Shaping a minibinder for a mycobacterial anti-anti-sigma factor

A lone tyrosine stands out at our site on the anti-anti-sigma factor from Mycobacteriaceae. It sits on a loop, beside helices rich in leucine, threonine and serine.

The target sequence: MSLSLTITTAGGSACLRVAGELDYQNTTELVTAVSQLITQQPAPTQIHLDFSELVFCDSAGLSGLLLVHRQTDQAGIELHLDQRPLVLDRLLHTTGTYEHLVTSVGRETATADPQGRNDTRPGETRVR

The starting binder, 63 residues long: MSISRELKEIIKQLLKQPDMQNLDALEELLDFIMKKVKGDPEYEEVKKAAKKAKDKVKRLKKN

The two are predicted to dock like this:
Amino acid sequence: MSLSLTITTAGGSACLRVAGELDYQNTTELVTAVSQLITQQPAPTQIHLDFSELVFCDSAGLSGLLLVHRQTDQAGIELHLDQRPLVLDRLLHTTGTYEHLVTSVGRETATADPQGRNDTRPGETRVR
Amino acid sequence: MSISRELKEIIKQLLKQPDMQNLDALEELLDFIMKKVKGDPEYEEVKKAAKKAKDKVKRLKKN
């Protein structure tokens, strides 16, 4: 089974719906899609990964998320991991990457707040 | 399954299917695992496995 990616853009935000299975065979597709969003003119200020239809993620998929996070962080773009299913949250907690990937994106300890401030300086972490 | 056993399986799976384009990300993930288990004697085998995996990733990056 493969990965399905759907991109929508509005108001300086890009949403990338990540459906199906994220593993070593298709991690490159995700990384490439995010790279293309980063190079848009103008680039989005936020990228939301929508995992509502994600059914599987292994450690290779997680490595892809770390790479995507590094790329967006280097570009000064907020990365948000939205609608995470249990299979993803368990992997994030087990590996110790949850705080880095979910809570360090300029927000408090709760999940992303759509009404939050969009005044985020690159490289700065906001306690939420 | 215990978290220690789960982590050892995660490390084993990373090494079976190395994606050469993601070697830096693999090393970063192993660093997160090592940080999570730092100083915990219950996870000594996980720490050893992660160190071995990181050494293998470093050798692949030199290639």
């Amino acid at each position: 089974m493969s990965l399905s990616l759907t991109i929508t853009t509005a108001g300086g935000s890009a949403c990338l719906r990540v459906a199906g299975e994220l593993d070593y065979q298709n991690t490159t597709e995700l990384v490439t899609a995010v790279s293309q969003l980063i190079t848009q003119q103008p680039a989005p200020t936020q990228i939301h990964l929508d995992f509502s239809e994600l059914v599987f993620c292994d450690s290779a998929g997680l490595s892809g998320l770390l790479l995507v996070h590094r790329q967006t962080d280097q570009a000064g773009i907020e990365l948000h991991l939205d609608q995470r299913p249990l299979v993803l949250d368990r992997l994030l907690h087990t590996t110790g990457t949850y705080e880095h990937l979910v809570t360090s994106v300029g927000r408090e300890t709760a999940t992303a707040d759509p009404q939050g401030r969009n005044d985020t300086r690159p490289g700065e972490t906001r306690v939420r | 399954m215990s978290i220690s056993r789960e982590l050892k399986e995660i490390i084993k799976q990373l090494l079976k299917q190395p994606d050469m384009q993601n070697l830096d990300a693999l090393e970063e993930l192993l660093d997160f695992i090592m940080k999570k288990v730092k100083g915990d004697p219950e996870y000594e085998e996980v720490k050893k496995a992660a160190k071995k995996a990181k050494d293998k990733v470093k050798r692949l990056k030199k290639n």

Every structure and outcome here is a computer prediction, and none has been checked at the bench. In each round, a script makes swaps in the best binder so far, the current lead.

At the start, the binder's first helix meets target Ser59, Arg90 and Thr94. A connecting loop reaches target Tyr24, and the second helix runs past target Ser63, Leu66 and Thr95.

Q: In round 1, what do Gln13Gly and Ala25Pro do?

A: Predicted binding is about the same, so the lead stays. On the binder's first helix, position 13 only grazes target Ser59 either way. On the second, Pro25 keeps alanine's contact with target Ser63 and adds Leu67. Binder Ile10 also settles against target Leu91 and Thr95, but the extra packing brings no clear benefit.

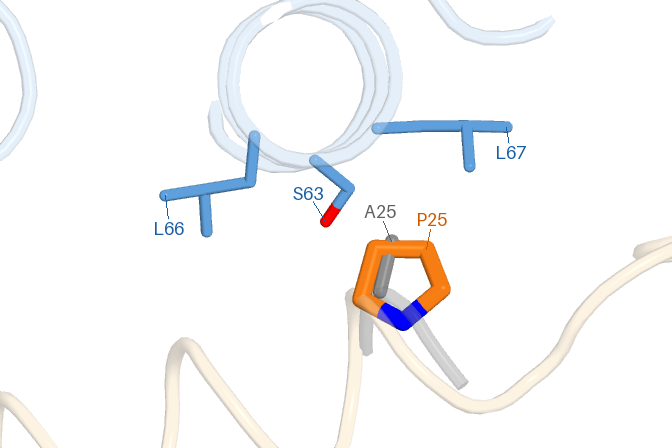
Ala25Pro beside target Ser63, Leu66 and Leu67, with the old side chain gray, the new one orange and the target's residues blue. Throughout, dashed lines are the polar contacts of just the one model drawn; only those that persist from model to model count as bonds in the text.

Q: How do Asp19Phe and Leu29His fare in round 2?

A: The variant is predicted to bind far more weakly, with no reliable placement on the target. Binder Asp19, in the loop, only brushes target Tyr24, whereas Leu29, on the second helix, nestles among target Ser59, Leu62, Leu66 and Thr95. Polar histidine probably suits that greasy patch poorly, though neither swap is tested alone.

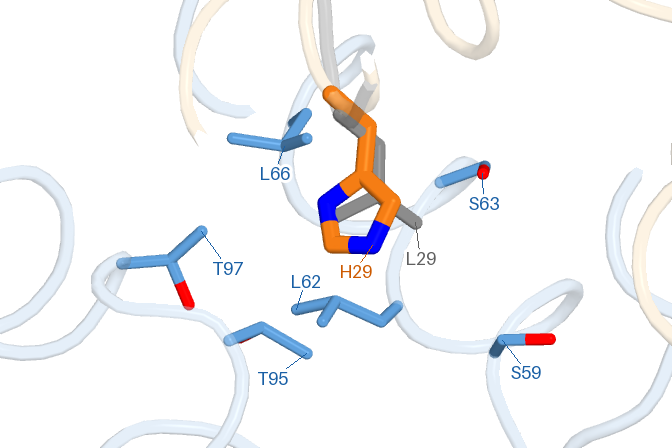
Leu29His, overlaid on the lead's pose, with target Ser59, Leu62, Leu66 and Thr95.

Q: What about Leu14Thr and Glu28Asn in round 3?

A: Predicted binding is much weaker, and no trustworthy pose emerges. In the lead, first-helix Leu14 rests on target Ser59, and second-helix Glu28 forms a salt bridge with target Arg70. Losing hydrophobic bulk, charge or the helical preference of these residues could be responsible.

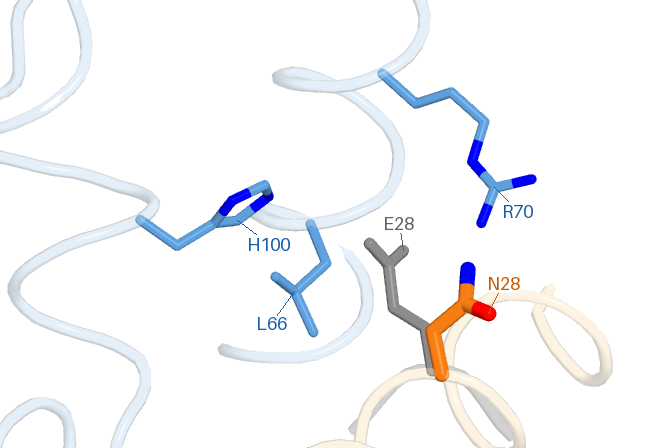
Glu28Asn, overlaid on the lead's pose, with target Leu66, Arg70 and His100.

Q: Round 4 brings Met1Tyr and Ile10Arg. What happens?

A: This design is expected to bind far more weakly, its pose unresolved. The binder's terminal Met1 hardly reaches target Arg90, while first-helix Ile10 lies loosely over target Ser59, Leu91, Thr94 and Thr95. A long, charged arginine may be hard to accommodate on that uncharged surface.

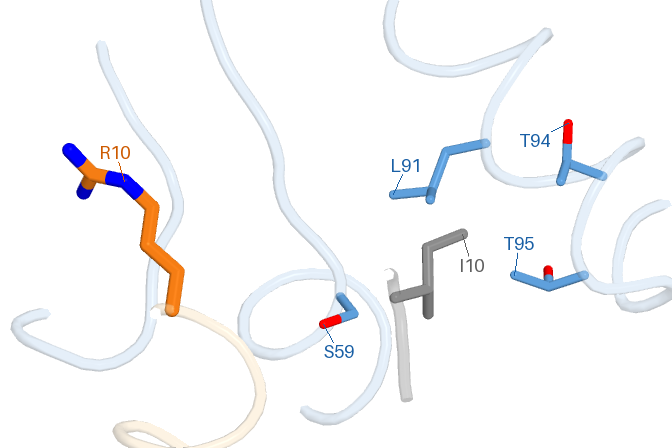
Ile10Arg, overlaid on the lead's pose, with target Ser59, Leu91, Thr94 and Thr95.

Q: Where do Asn22Leu and Tyr43Met take round 5?

A: They give far weaker predicted binding and no dependable pose. Binder Asn22, early in the second helix, skims target Thr27 and Leu67, and binder Tyr43, in a later loop, has no lasting target contact. The contacts do not explain the loss.

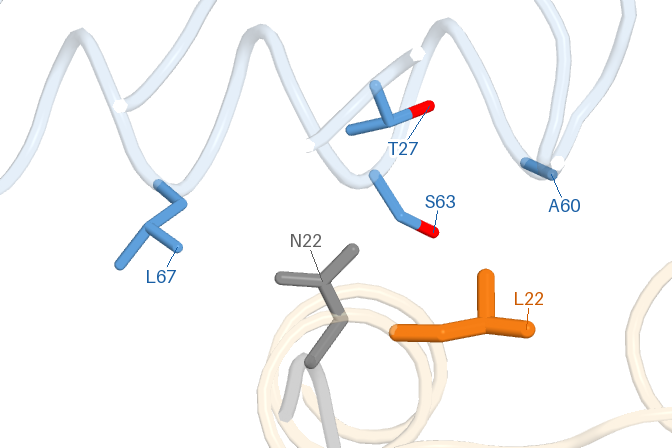
Asn22Leu, overlaid on the lead's pose, with target Thr27, Ala60, Ser63 and Leu67.

Q: What comes of Glu6Ala and Leu7Ser in round 6?

A: The binder is predicted to bind more weakly. Both original first-helix residues lean on target Thr94, and Glu6 forms a salt bridge with target Arg90. Their short replacements lose these contacts, the pose shifts, and binder Leu29 leaves target Leu62 and Thr95. This end of the helix may help hold the rest in place.

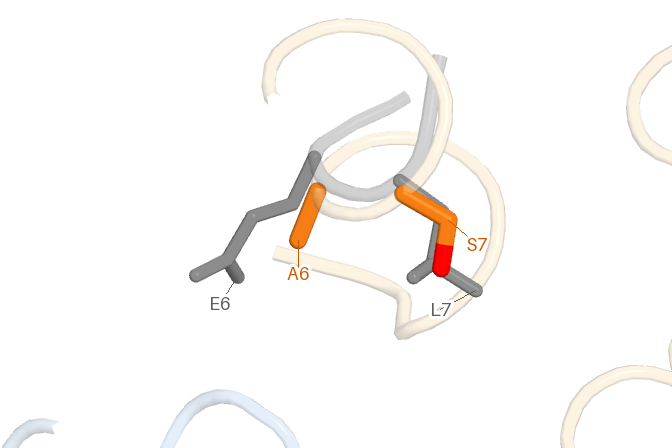
Glu6Ala and Leu7Ser, with the old binder overlaid on the new pose and no target residue near enough to draw.

Q: Round 7 tries Gln17Ala and Gln21Tyr. What is the effect?

A: Modelled binding is essentially unchanged, and the lead stands. Binder loop residue 17 gives up its contact with target Tyr24. On the second helix, residue 21 trades a hydrogen bond to target Thr28 for packing against Ala60 and Ser63, so the new ring may offset the losses.

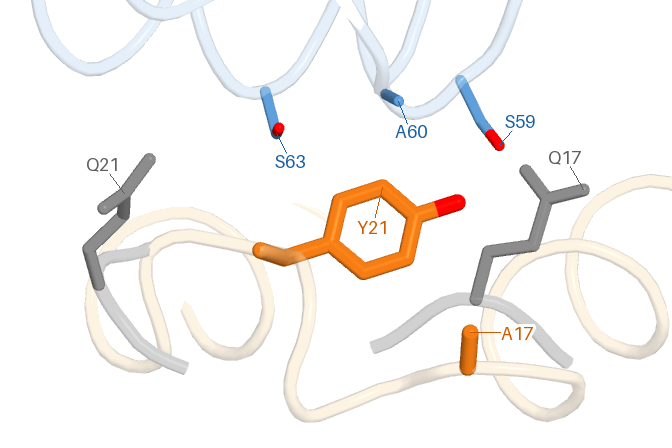
Gln21Tyr and Gln17Ala, with the old binder overlaid on the new pose, and target Ser59, Ala60 and Ser63.

Q: How does round 8 go, with Leu14Thr and Phe32Tyr?

A: Predicted binding holds about level, so neither swap is kept. Binder Thr14 only grazes target Ser59. Second-helix Tyr32 loses target Leu66 but stays against Thr97 and His100, adding a hydrogen bond to the histidine. Since Leu14Thr is tolerated here, Glu28Asn looks the likelier culprit in round 3.

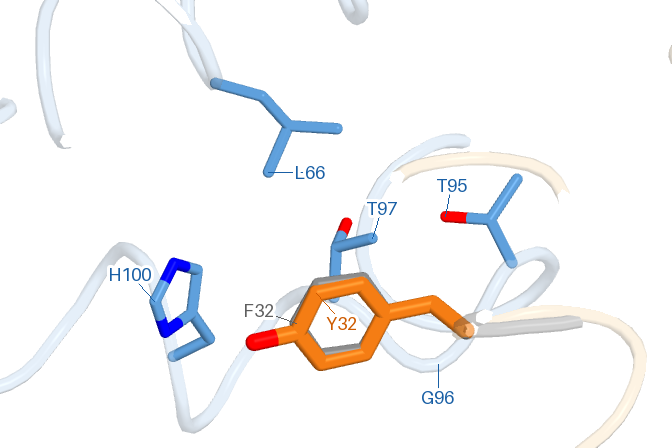
Phe32Tyr with target Leu66, Thr95, Gly96, Thr97 and His100.

Q: What follows from Ala25Leu and Ile33Gln in round 9?

A: The pair is predicted to bind far more weakly and cannot be placed with confidence. On the lead's second helix, Ala25 sits against target Ser63, and Ile33 against target Thr95. Leucine may crowd the first spot, and glutamine may be too polar for the second.

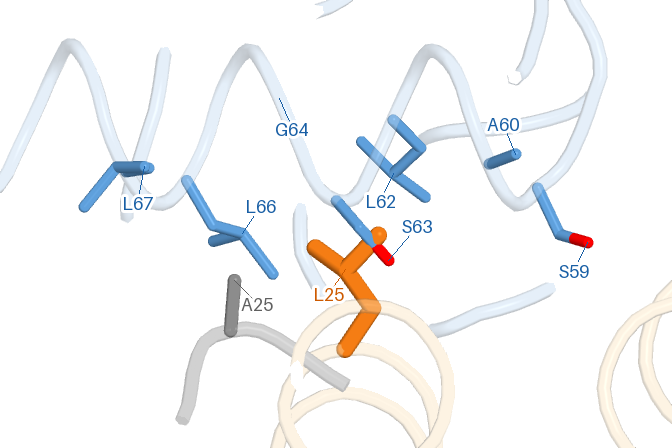
Ala25Leu, overlaid on the lead's pose, with target residues including Ser63, Leu66 and Leu67.

Q: And Asn22Leu with Lys36Arg, in round 10?

A: Weaker binding is predicted. Binder Leu22 finds target Tyr24. Late in the second helix, Arg36 moves lysine's hydrogen bond from the backbone of target His93 to that of Thr94, and loses Thr95. The pose shifts, bringing binder Ile3 and Glu6 into new contacts but undoing those of Leu7, Leu14 and Gln21. Arginine's broader tip may favor a poorer alignment.

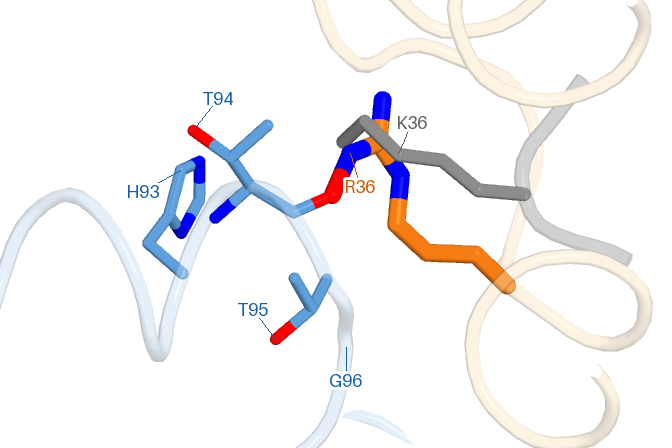
Lys36Arg with target His93, Thr94, Thr95 and Gly96.

Q: Round 11 pairs Leu26Ser with Glu28Gln. What is the result?

A: This design is predicted to bind more tightly and becomes the current lead. Second-helix position 26 only brushes target Ser63, before and after. Binder Gln28 exchanges the salt bridge to target Arg70 for a hydrogen bond to His100, and binder Ile10 closes onto target Leu91 and Thr95. Glutamine keeps glutamate's length and suits a helix better than asparagine, so those traits may matter more than charge.

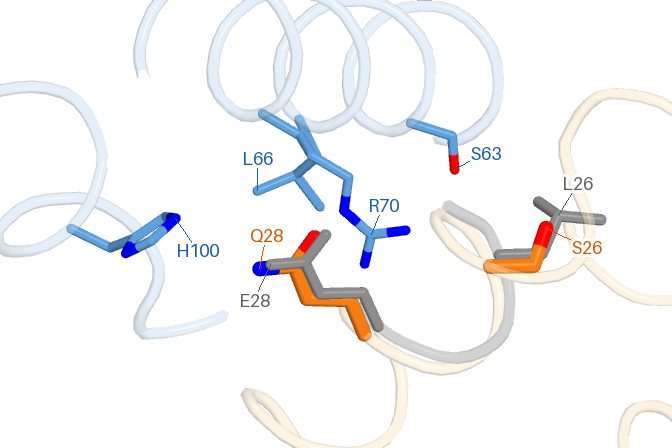
Glu28Gln and Leu26Ser with target Ser63, Leu66, Arg70 and His100.

Q: What do Gln17Arg and Ala25Pro do in round 12?

A: Predicted binding weakens sharply, leaving no credible pose. The lead's Gln17 lies against target Tyr24, and its Ala25 against target Ser63. Proline is tolerated in round 1, which casts suspicion on the charged arginine in the loop.

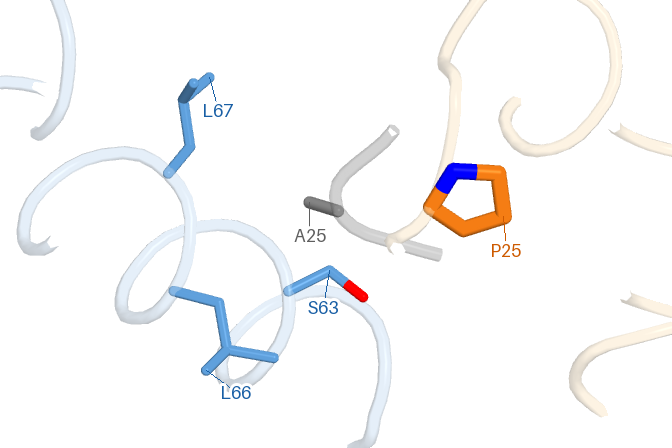
Ala25Pro, overlaid on the lead's pose, with target Ser63, Leu66 and Leu67.

Q: How about Leu14Thr and Lys36Ser in round 13?

A: The variant is expected to bind more weakly. Binder position 14 now makes only glancing contact with either side chain. Ser36, however, loses lysine's hydrogen bond to the target His93 backbone and its packing along Thr94 and Thr95. Serine is probably too short for the job.

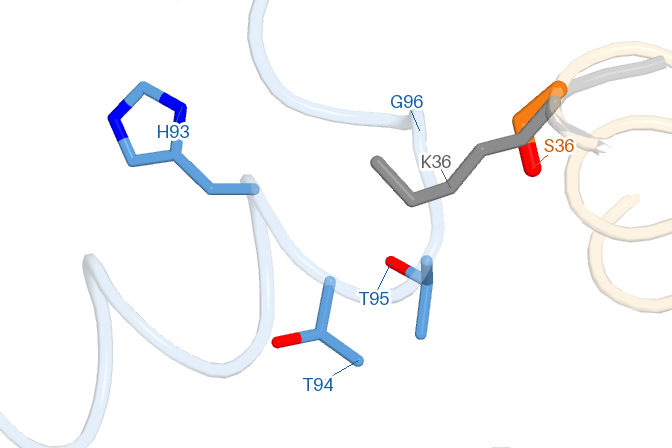
Lys36Ser with target His93, Thr94, Thr95 and Gly96.

Q: Round 14 combines Glu6Gln and Asn22Leu. How does it fare?

A: Tighter binding is predicted, and both swaps join the current lead. Binder Gln6 loses the salt bridge to target Arg90 and only skims Thr94. Binder Leu22 turns asparagine's faint contacts into packing against target Thr27 and Leu67, while binder Ser26 gains a hydrogen bond to target Ser63. Leucine plausibly suits this patch, suggesting that the losses in rounds 5 and 10 reflect its partner swaps or the earlier lead.

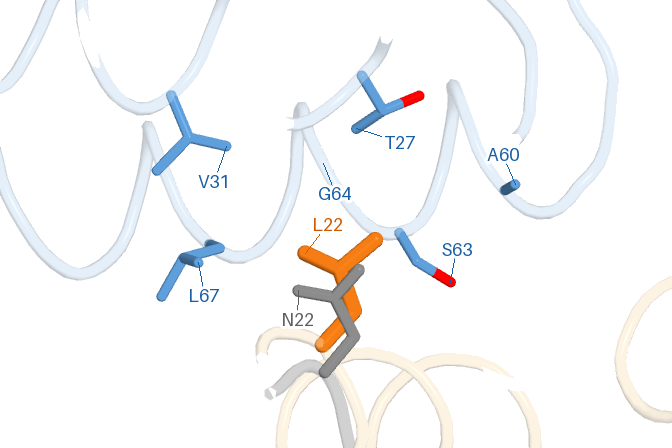
Asn22Leu with target residues including Thr27, Val31, Ser63 and Leu67.

Q: What happens with Asp19Ile and Ala25Pro in round 15?

A: The design is predicted to bind more tightly, and both swaps carry forward. Where binder Asp19 grazes target Thr28, Ile19 lays a hydrophobic side chain against target Tyr24. Binder Pro25 adds target Leu66 to alanine's contacts with Ser63 and Leu67, although binder Leu22 slips off Leu67. Either swap's added nonpolar contact could explain the gain.

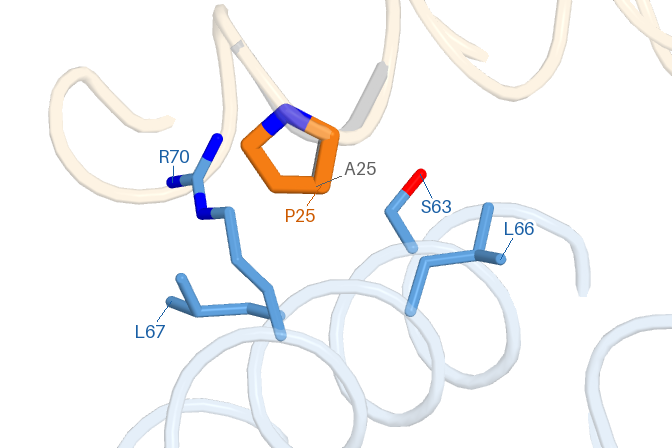
Ala25Pro with target Ser63, Leu66, Leu67 and Arg70.

Q: In round 16, what do Ile3Pro and Gln21Phe bring?

A: They weaken predicted binding, so the lead stays. First-helix position 3 scarcely reaches target Thr94 in either form. Binder Gln21, by now resting on target Leu67, gives way to a ring against target Thr28, and binder Gln6 gains a hydrogen bond to target Thr94. These contacts offer no clear explanation.

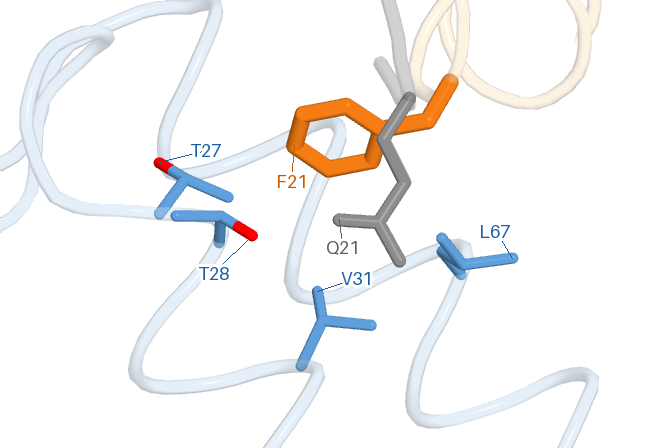
Gln21Phe with target Thr27, Thr28, Val31 and Leu67.

The best design is the lead from round 15, carrying Glu6Gln, Asp19Ile, Asn22Leu, Ala25Pro, Leu26Ser and Glu28Gln. It is predicted to bind far more tightly than the start, with a confidently modelled interface.

Its sequence: MSISRQLKEIIKQLLKQPIMQLLDPSEQLLDFIMKKVKGDPEYEEVKKAAKKAKDKVKRLKKN

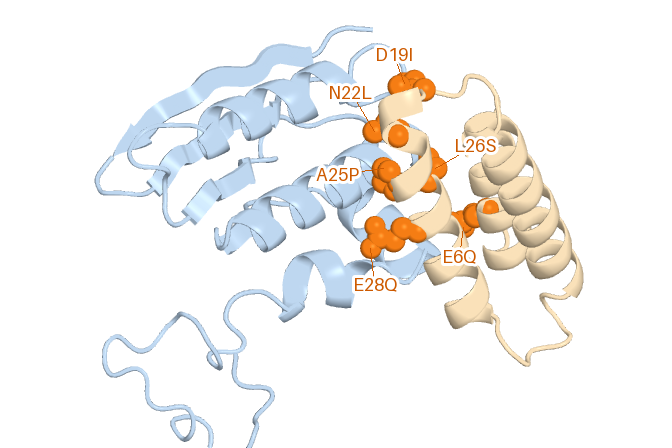
The whole final complex, with the target pale blue, the binder pale orange and the changed side chains as orange spheres.

So what does this target want? The predictions favor a largely hydrophobic binder face: Leu29 on target Leu62, Leu66 and Thr95; binder Leu7, Ile10 and Ile33 around target Leu91, Thr94 and Thr95; and an aromatic ring at binder position 32 against target Thr97 and His100. Near the loop, they favor binder Gln17 and Ile19 on target Tyr24, binder Leu22 on target Thr27, and a compact proline or alanine at binder position 25.

The favored polar contacts run from binder Ser26 to target Ser63 and from binder Lys36 to the target His93 backbone. Both starting salt bridges appear dispensable when glutamine replaces glutamate. Because the swaps come in pairs, individual blame is an inference, but the predictions argue against arginine at binder positions 10 and 17, bulk at 25, asparagine at 28, polar side chains at 29 and 33, trimming 6 and 7 together, and arginine or serine in place of Lys36.